# Mutating an antibody Fv against YajA

The target is the YajA protein from Pseudomonadota.

Target sequence: MKSKPTPEQVKAARIAAGLSLKEAADTFGYQLNSWQMKESAGKASRSLSIGEYEYLLLLANQHPEYKIVKK

Starting Fv, with VH and VL each numbered sequentially: VH: EVHLQQSGPELVKPGASVKMSCKTSGYDFTHNFIHWMKQSHGKSLEWIGGIVPKVGFITYNQKFKVRATLTVGRSSSTAYMDLRSLTSEDSAVYYCVRLDIVKGFAIDVWGAGTTVTVSS VL: DIVLTQSPGSLTVSLGQRATISCRASESLSSSGFTYMHWYQQKPGQSPKLLIYRTSNLAFGIPARFNGSGSGTDFALTINPVEADDVATYFCQQSSLEGSTFGGGTKLEIK

In silico complex, binder last:
């Protein structure tokens, strides 16, 4: 069963994907401050959805089962 | 198959530097976290630092930050660690390792280690 | 900064018996989303090998007689039944993006 990522997992996957904070926010359709909250610990933290995290892992070439290739 | 091939043993004098290598194969070098560990003979492991080749994200254990430098060779898929100002306390086996994000930063692949001996 | 204290330092058991290795953290790991507990096996002259990740998940190819448990500050690795191939030193590790620390190790021997 898959679970939502922790803020540190989100940060690690973004770094592995080679994305700046702004690039990640733009890629996933968030404002920069909203993305920053997904990488922050604390009560106000907002995790990525499971599906969003799966896509981030694919962009990072870190997904355990699948990879993506450009057309 | 993922493989981390480390450089051979080093015998050096106190005060010297050593640069060891970790050649990777079987996975995407640029997107993964490569970390370095120290294990003194018969003792536990110490974390030295880590690097992500794609962005140059580097972290160091403060204990090693002054004397250790992590770099990568992009064309050779090789990670390097330069350790300077060696003393007898630096005699150890040094491992390069790959961390797995999904496994919660567990070390899922280990190099065989580079033995460094500092002798008078 | 998080100190891991393993006990015992060495452990001798008979074949077929249960072995339990404890790892205590100097602060709770469950109060943070940033660090996880892992276990490694190291045989003499070899690199460590991942046994258990994120407290209780078996790594690929690790037999089900290895079991990890715990939360907060108290974690354990249990081997049941102990087999001859299990003679090794075992390490716990807490790991995060910003670094990790290891326990001092527990040497398992067969009597």
């Amino acid at each position: 069963m898959k679970s939502k990522p922790t803020p540190e997992q989100v940060k690690a996957a973004r770094i592995a994907a080679g994305l700046s904070l702004k690039e990640a926010a733009d890629t996933f359709g968030y404002q920069l401050n909203s993305w920053q909250m997904k990488e922050s610990a604390g009560k106000a933290s907002r995790s990525l959805s499971i599906g969003e995290y799966e896509y981030l892992l694919l962009l990072a070439n870190q997904h355990p089962e699948y990879k993506i290739v450009k057309k | 198959e993922v493989h981390l091939q480390q450089s051979g043993p080093e015998l050096v004098k106190p005060g010297a530097s050593v640069k060891m290598s970790c050649k990777t194969s079987g996975y995407d070098f640029t997107h993964n976290f490569i970390h370095w560990m120290k294990q003194s003979h018969g003792k536990s492991l110490e974390w030295i630092g880590g690097i992500v080749p794609k962005v140059g994200f580097i972290t160091y254990n403060q204990k090693f930050k002054v004397r250790a430098t992590l770099t990568v060779g992009r064309s050779s898929s090789t990670a390097y660690m330069d350790l300077r100002s060696l003393t007898s306390e630096d005699s150890a086996v040094y491992y390069c390792v790959r961390l797995d994000i999904v496994k919660g930063f567990a070390i899922d692949v280990w190099g065989a280690g580079t033995t460094v001996t500092v002798s008078s | 900064d998080i100190v891991l204290t393993q006990s015992p330092g060495s452990l001798t058991v008979s074949l077929g018996q249960r072995a339990t290795i404890s790892c205590r953290a100097s602060e709770s790991l469950s109060s943070s989303g940033f660090t996880y507990m892992h276990w490694y096996q190291q045989k003499p002259g070899q690199s460590p090998k991942l046994l258990i990740y994120r407290t209780s998940n078996l790594a690929f190819g690790i037999p089900a007689r290895f079991n990890g448990s715990g939360s907060g500050t108290d974690f354990a690795l249990t081997i049941n039944p102990v087999e001859a191939d299990d003679v090794a030193t075992y390490f716990c590790q807490q790991s995060s993006l910003e670094g990790s620390t290891f326990g001092g190790g527990t040497k398992l021997e067969i009597k």

All structures and binding outcomes described here come from computation, and none has been measured.

## 1. VH G104Y

The first design, VH G104Y in CDR-H3, comes out far ahead of the starting Fv in the prediction. The glycine has no consistent contact with the target, whereas the tyrosine lies against the helical target residue Q9. Elsewhere, VL Y36 gains a hydrogen bond to target T6, and VL L97 stops packing against target E8. The ring probably fills space that glycine leaves empty, offering a broad face to the glutamine side chain. This design becomes the running best.

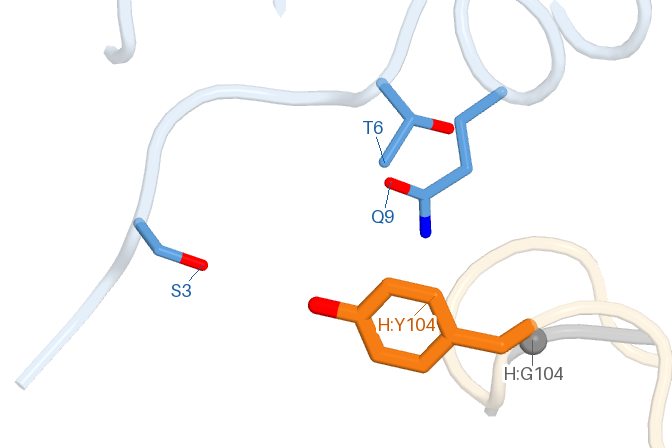
VH G104Y beside target S3, T6 and Q9, with the old side chain in gray, the new one in orange and target residues in blue. These views use one predicted model apiece and draw its polar contacts as dashes; a bond that most other predictions lack is treated as absent in the text.

## 2. VH Y104K

Changing the same position again, with VH Y104K, is predicted to impair binding severely. The tyrosine rests against target Q9, but the lysine variant cannot be placed reliably on the target, so its contacts are unknown. A flexible, charged chain seems a poor substitute for a flat ring here. The running best keeps VH Y104.

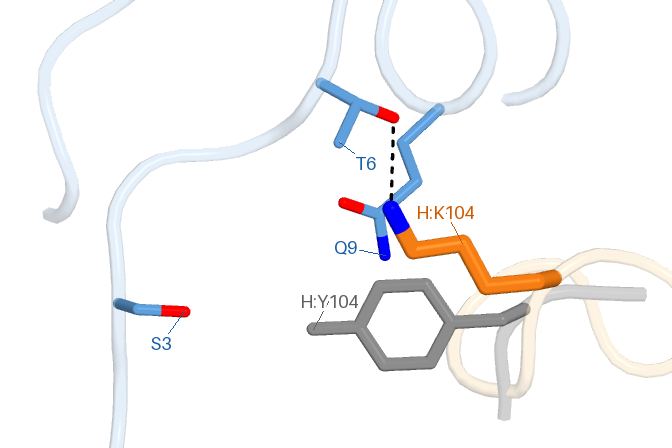
VH Y104K with target S3, T6 and Q9.

## 3. VH K54I

VH K54I, in CDR-H2, underperforms the running best in silico. Lysine reaches both A17 and G18 of the target, while isoleucine meets only G18. The shorter, branched side chain may be unable to span this stretch as the long hydrocarbon stem of lysine does. The mutation is dropped.

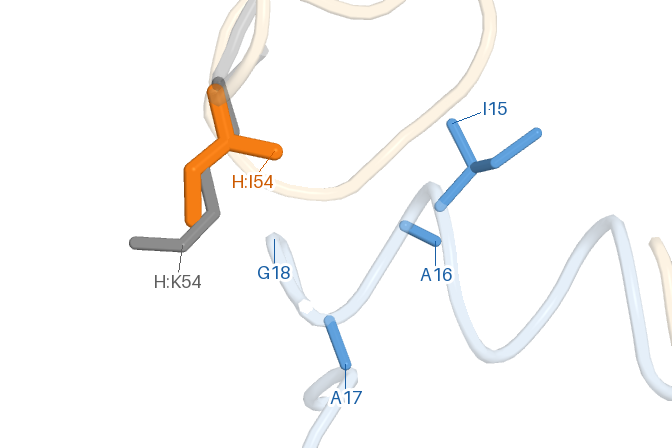
VH K54I near target I15, A16, A17 and G18.

## 4. VH Y104F, VL F34Y and VL Y36W

This design combines VH Y104F with VL F34Y and VL Y36W in CDR-L1, and it comes out behind in the prediction. VH F104 preserves the contact with target Q9. VL F34 touches target P7, E8 and A41, of which tyrosine retains only E8. Tryptophan at VL 36 still leans on target T6 but lacks the hydrogen bond that tyrosine makes there.

Either loss in VL could matter, although no single mutation can be blamed. All three positions remain aromatic, which suggests that the rings are not freely interchangeable. The running best is unchanged.

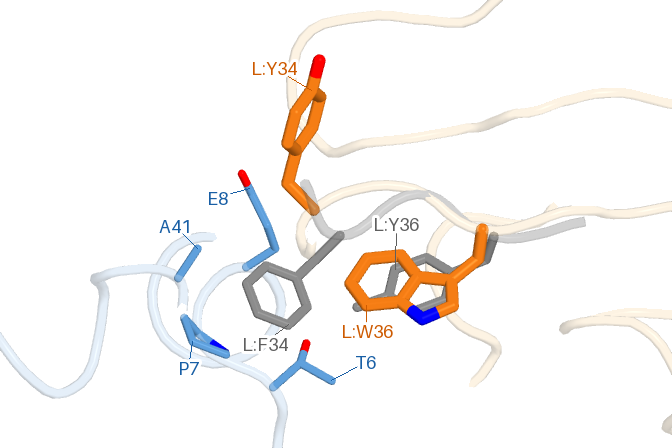
VL F34Y and VL Y36W with target T6, P7, E8 and A41.

## 5. VH I101T

In CDR-H3, VH I101T is expected to hurt binding greatly. Isoleucine forms a backbone hydrogen bond to target Q9 and fits against target Q9, A12, A13 and Q62. Threonine keeps both interactions with Q9 and hydrogen-bonds to Q62, but it loses the two alanines. VL L97 also regains its packing against target E8.

Alanines on a helix present a nonpolar surface, and covering it appears to be worth much more than the added polar bond. VH I101 stays.

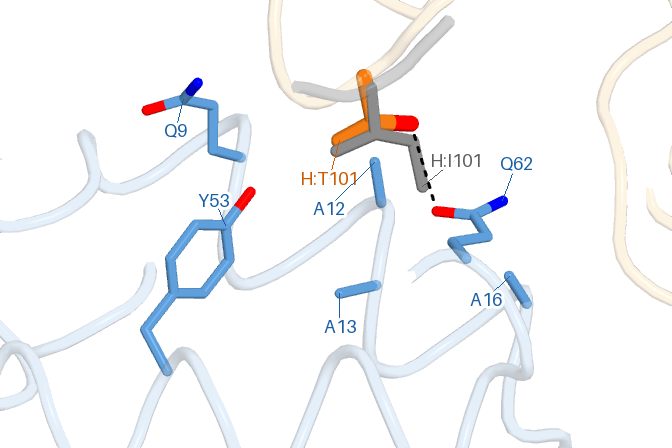
VH I101T among target Q9, A12, A13, A16, Y53 and Q62.

## 6. VL L97F

VL L97F, in CDR-L3, is predicted to improve binding. Leucine contacts target K11 and A12, and phenylalanine extends this patch to E8 and I15, on neighbouring turns of the same helix. A salt bridge between VL E98 and target K11 disappears. The wider coverage by the ring, which suits both nonpolar residues and the stems of charged ones, plausibly outweighs that loss. VL L97F joins VH G104Y in the running best.

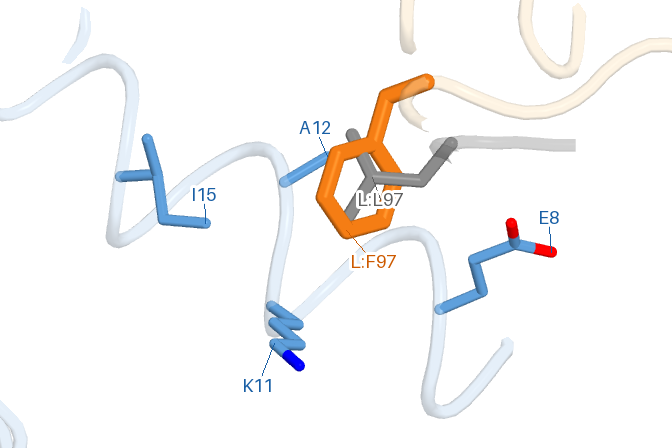
VL L97F against target E8, K11, A12 and I15.

## 7. VL S96M

At the adjacent position, VL S96M puts the design far behind in the prediction. Serine only grazes target E8, and with methionine no trustworthy model of the complex emerges. A longer, nonpolar side chain may be hard to accommodate beside the glutamate, but there are no new contacts against which to check this idea. Serine is retained.

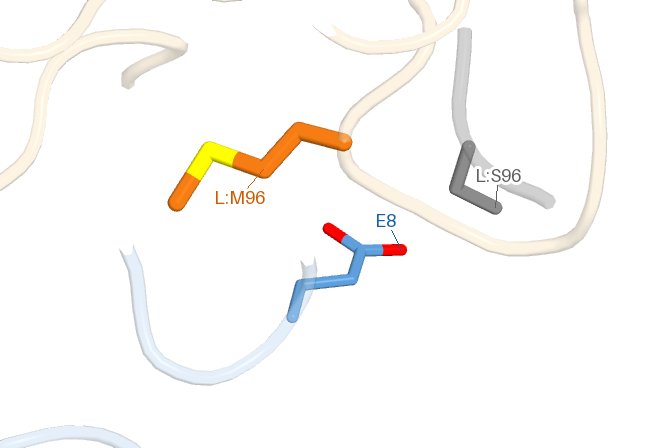
VL S96M near target E8, with the variant laid onto the earlier design's pose.

## 8. VH F33R, VH Y104W and VL F97Q

Made together, VH F33R, VH Y104W and VL F97Q underperform by a wide margin in silico. In the running best, VH F33 of CDR-H1 covers target A12 and I15, VH Y104 meets target Q9, and VL F97 spans target E8, K11, A12 and I15. The variant's position on the target is too uncertain to describe.

Replacing two phenylalanines with charged or polar residues probably strips nonpolar cover from the helix, although the bulkier tryptophan may also contribute. None of the three is carried forward.

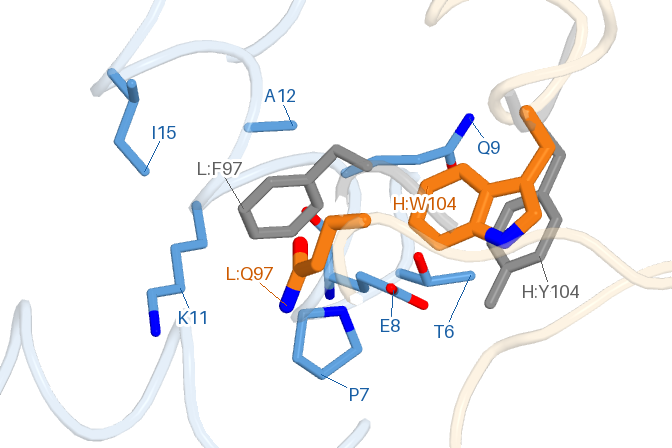
VL F97Q and VH Y104W, superimposed on the earlier design's pose, with target residues including E8, Q9, K11, A12 and I15.

## 9. VH I101L

The isomeric substitution VH I101L is predicted to impair binding. Leucine still touches target A12, A13 and Q62, but it loses both the packing and the backbone hydrogen bond at target Q9. The penalty is smaller than with threonine, which keeps Q9 and gives up the alanines. The comparison suggests that nonpolar coverage matters most, and that the shape of isoleucine lets it engage Q9 as well. The running best stands.

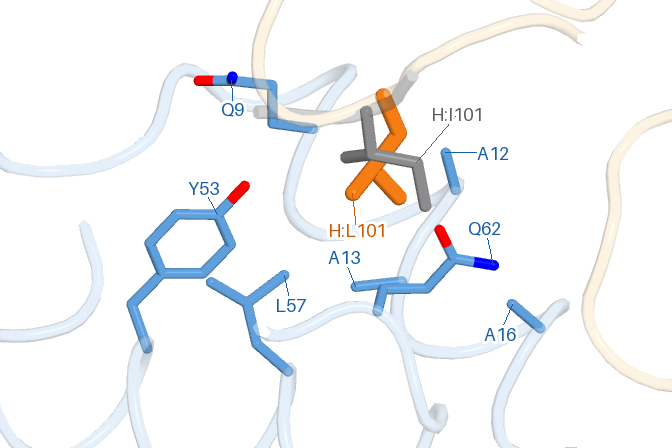
VH I101L with target Q9, A12, A13, A16, Y53, L57 and Q62.

## 10. VH N32R

With VH N32R in CDR-H1, the design comes out about level with the running best in the prediction. Asparagine makes only marginal contact with Q62 in a target loop, whereas arginine lies against it. Meanwhile VH F33 loses contact with target I15, so the gain and the loss may cancel. The mutation is not adopted from this design.

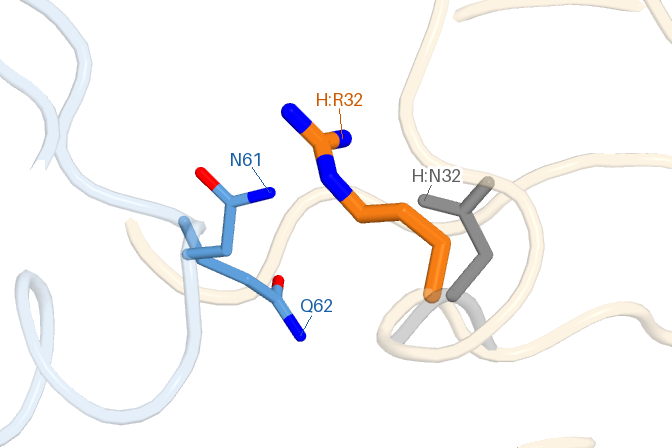
VH N32R beside target N61 and Q62.

## 11. VL E98Y

The CDR-L3 mutation VL E98Y is expected to hurt binding substantially. The glutamate has no persistent target contact in the running best. Tyrosine adds a hydrogen bond to target K11, while VH F33 again loses target I15.

These contacts do not explain so large a drop, since the same I15 loss accompanies a neutral result in design 10. Removing a negative charge near the target lysine is one possible cause. VL E98 is kept.

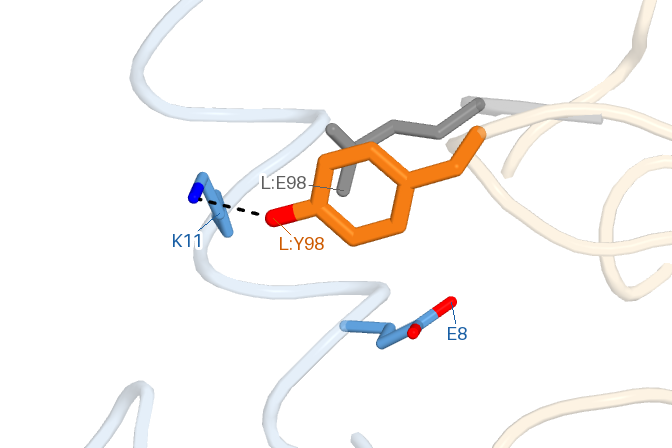
VL E98Y with target E8 and K11.

## 12. VH N32T, VH I101K and VL F34Y

The combination of VH N32T, VH I101K and VL F34Y falls far behind in the prediction. Beforehand, VH N32 and VL F34 merely brush target Q62 and T6, respectively, while VH I101 engages target Q9, A12, A13 and Q62. The variant yields no dependable arrangement with the target.

A charge placed over the alanines is the likeliest culprit, given designs 5 and 9, but its effect is not isolated here. All three mutations are discarded.

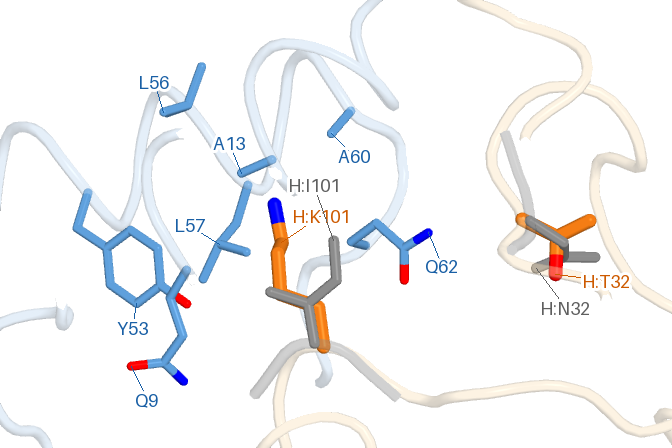
VH I101K and VH N32T, overlaid on the earlier design's pose, with target residues including Q9, A13, L57 and Q62.

## 13. VH N32R, VH D100S and VL Y36N

VH N32R returns alongside VH D100S in CDR-H3 and VL Y36N in CDR-L1, and the design outperforms the running best in silico. In place of asparagine's faint contact, VH R32 both lies against target Q62 and hydrogen-bonds to it. Neither aspartate nor serine at VH 100 holds a contact with the target. VL 36 trades a glancing touch on target T6 for one on target E8. Elsewhere, VH F33 loses target I15 and VH K54 loses target G18.

Because VH N32R alone makes little difference, the gain seems to require at least one of its companions. Removing the aspartate might free the arginine to bond with Q62, but the contributions cannot be separated. All three mutations enter the running best.

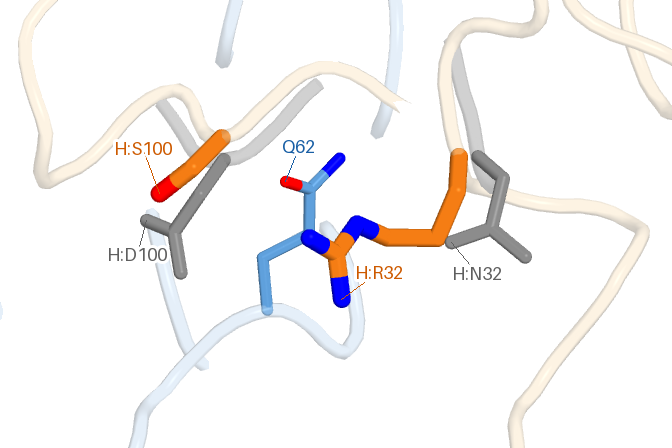
VH N32R and VH D100S with target Q62.

## 14. VL R54S

Predicted binding is essentially unchanged by VL R54S in CDR-L2. Arginine just reaches target T6, and serine makes no lasting contact. The position appears peripheral, so losing its length and charge costs little. The running best retains arginine.

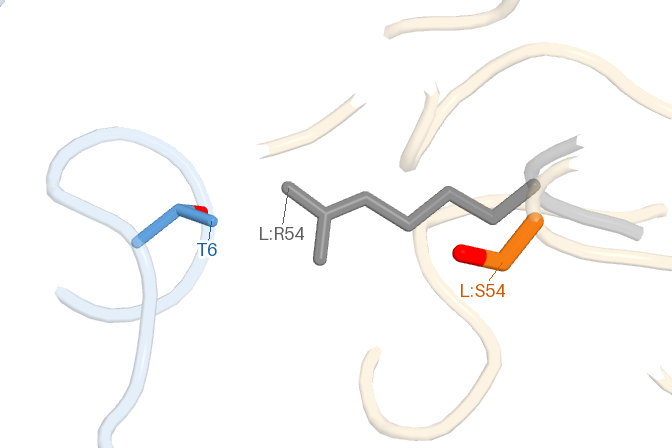
VL R54S near target T6.

## 15. VH V55F

VH V55F, in CDR-H2, is predicted to impair binding sharply. Valine and phenylalanine both sit against G18 in a target loop. The variant also gains a hydrogen bond from VH H31 to the backbone of target A16 and restores the contact between VH F33 and target I15. The contacts therefore do not account for the result, though the larger ring may strain the fit against the glycine. The mutation is rejected.

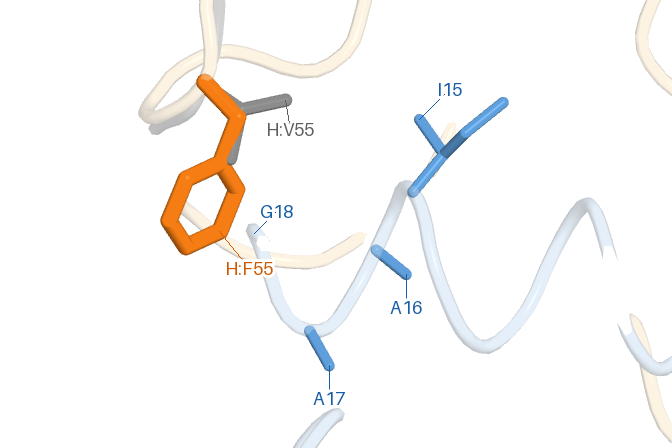
VH V55F beside target I15, A16, A17 and G18.

## The resulting Fv and what the predictions favor

Design 13 is the best overall. It carries VH N32R, D100S and G104Y with VL Y36N and L97F, comes out far ahead of the starting Fv in the prediction, and has a confidently modelled interface.

Final sequence: VH: EVHLQQSGPELVKPGASVKMSCKTSGYDFTHRFIHWMKQSHGKSLEWIGGIVPKVGFITYNQKFKVRATLTVGRSSSTAYMDLRSLTSEDSAVYYCVRLSIVKYFAIDVWGAGTTVTVSS VL: DIVLTQSPGSLTVSLGQRATISCRASESLSSSGFTNMHWYQQKPGQSPKLLIYRTSNLAFGIPARFNGSGSGTDFALTINPVEADDVATYFCQQSSFEGSTFGGGTKLEIK

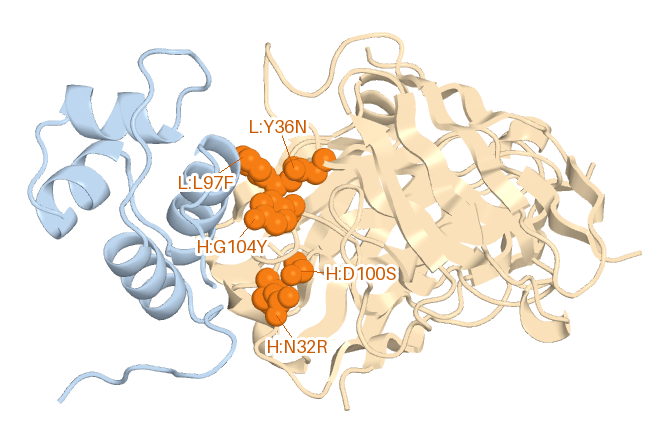
The whole final complex, with the target in pale blue, the binder in pale orange and side chains that differ from the start as orange spheres.

The predictions favor nonpolar and aromatic cover along the target helix from E8 to I15. VH 101 does best as isoleucine, which reaches target A12 and A13 while keeping its backbone hydrogen bond to Q9. Tyrosine at VH 104 lies over target T6 and Q9, and phenylalanine at VL 97 spans successive turns of the helix. VH F33, F57 and F105 complete this surface, although none is tested alone.

Around that core, the favored design makes polar contacts. VH D28 hydrogen-bonds to target N61, VH H31 and R32 to target Q62, and VL S96 to target E8. The arginine is part of a predicted gain only in combination with VH D100S and VL Y36N. The predictions also prefer lysine at VH 54, the compact valine at VH 55 and glutamate at VL 98 to the alternatives tried.

They disfavor polar or charged replacements for the side chains covering the helix, added bulk at VL 96 or VH 55, and even the change from isoleucine to leucine at VH 101. An extra hydrogen bond is by itself a poor guide, since VH I101T, VL E98Y and VH V55F each bring one and each is predicted to bind much less well.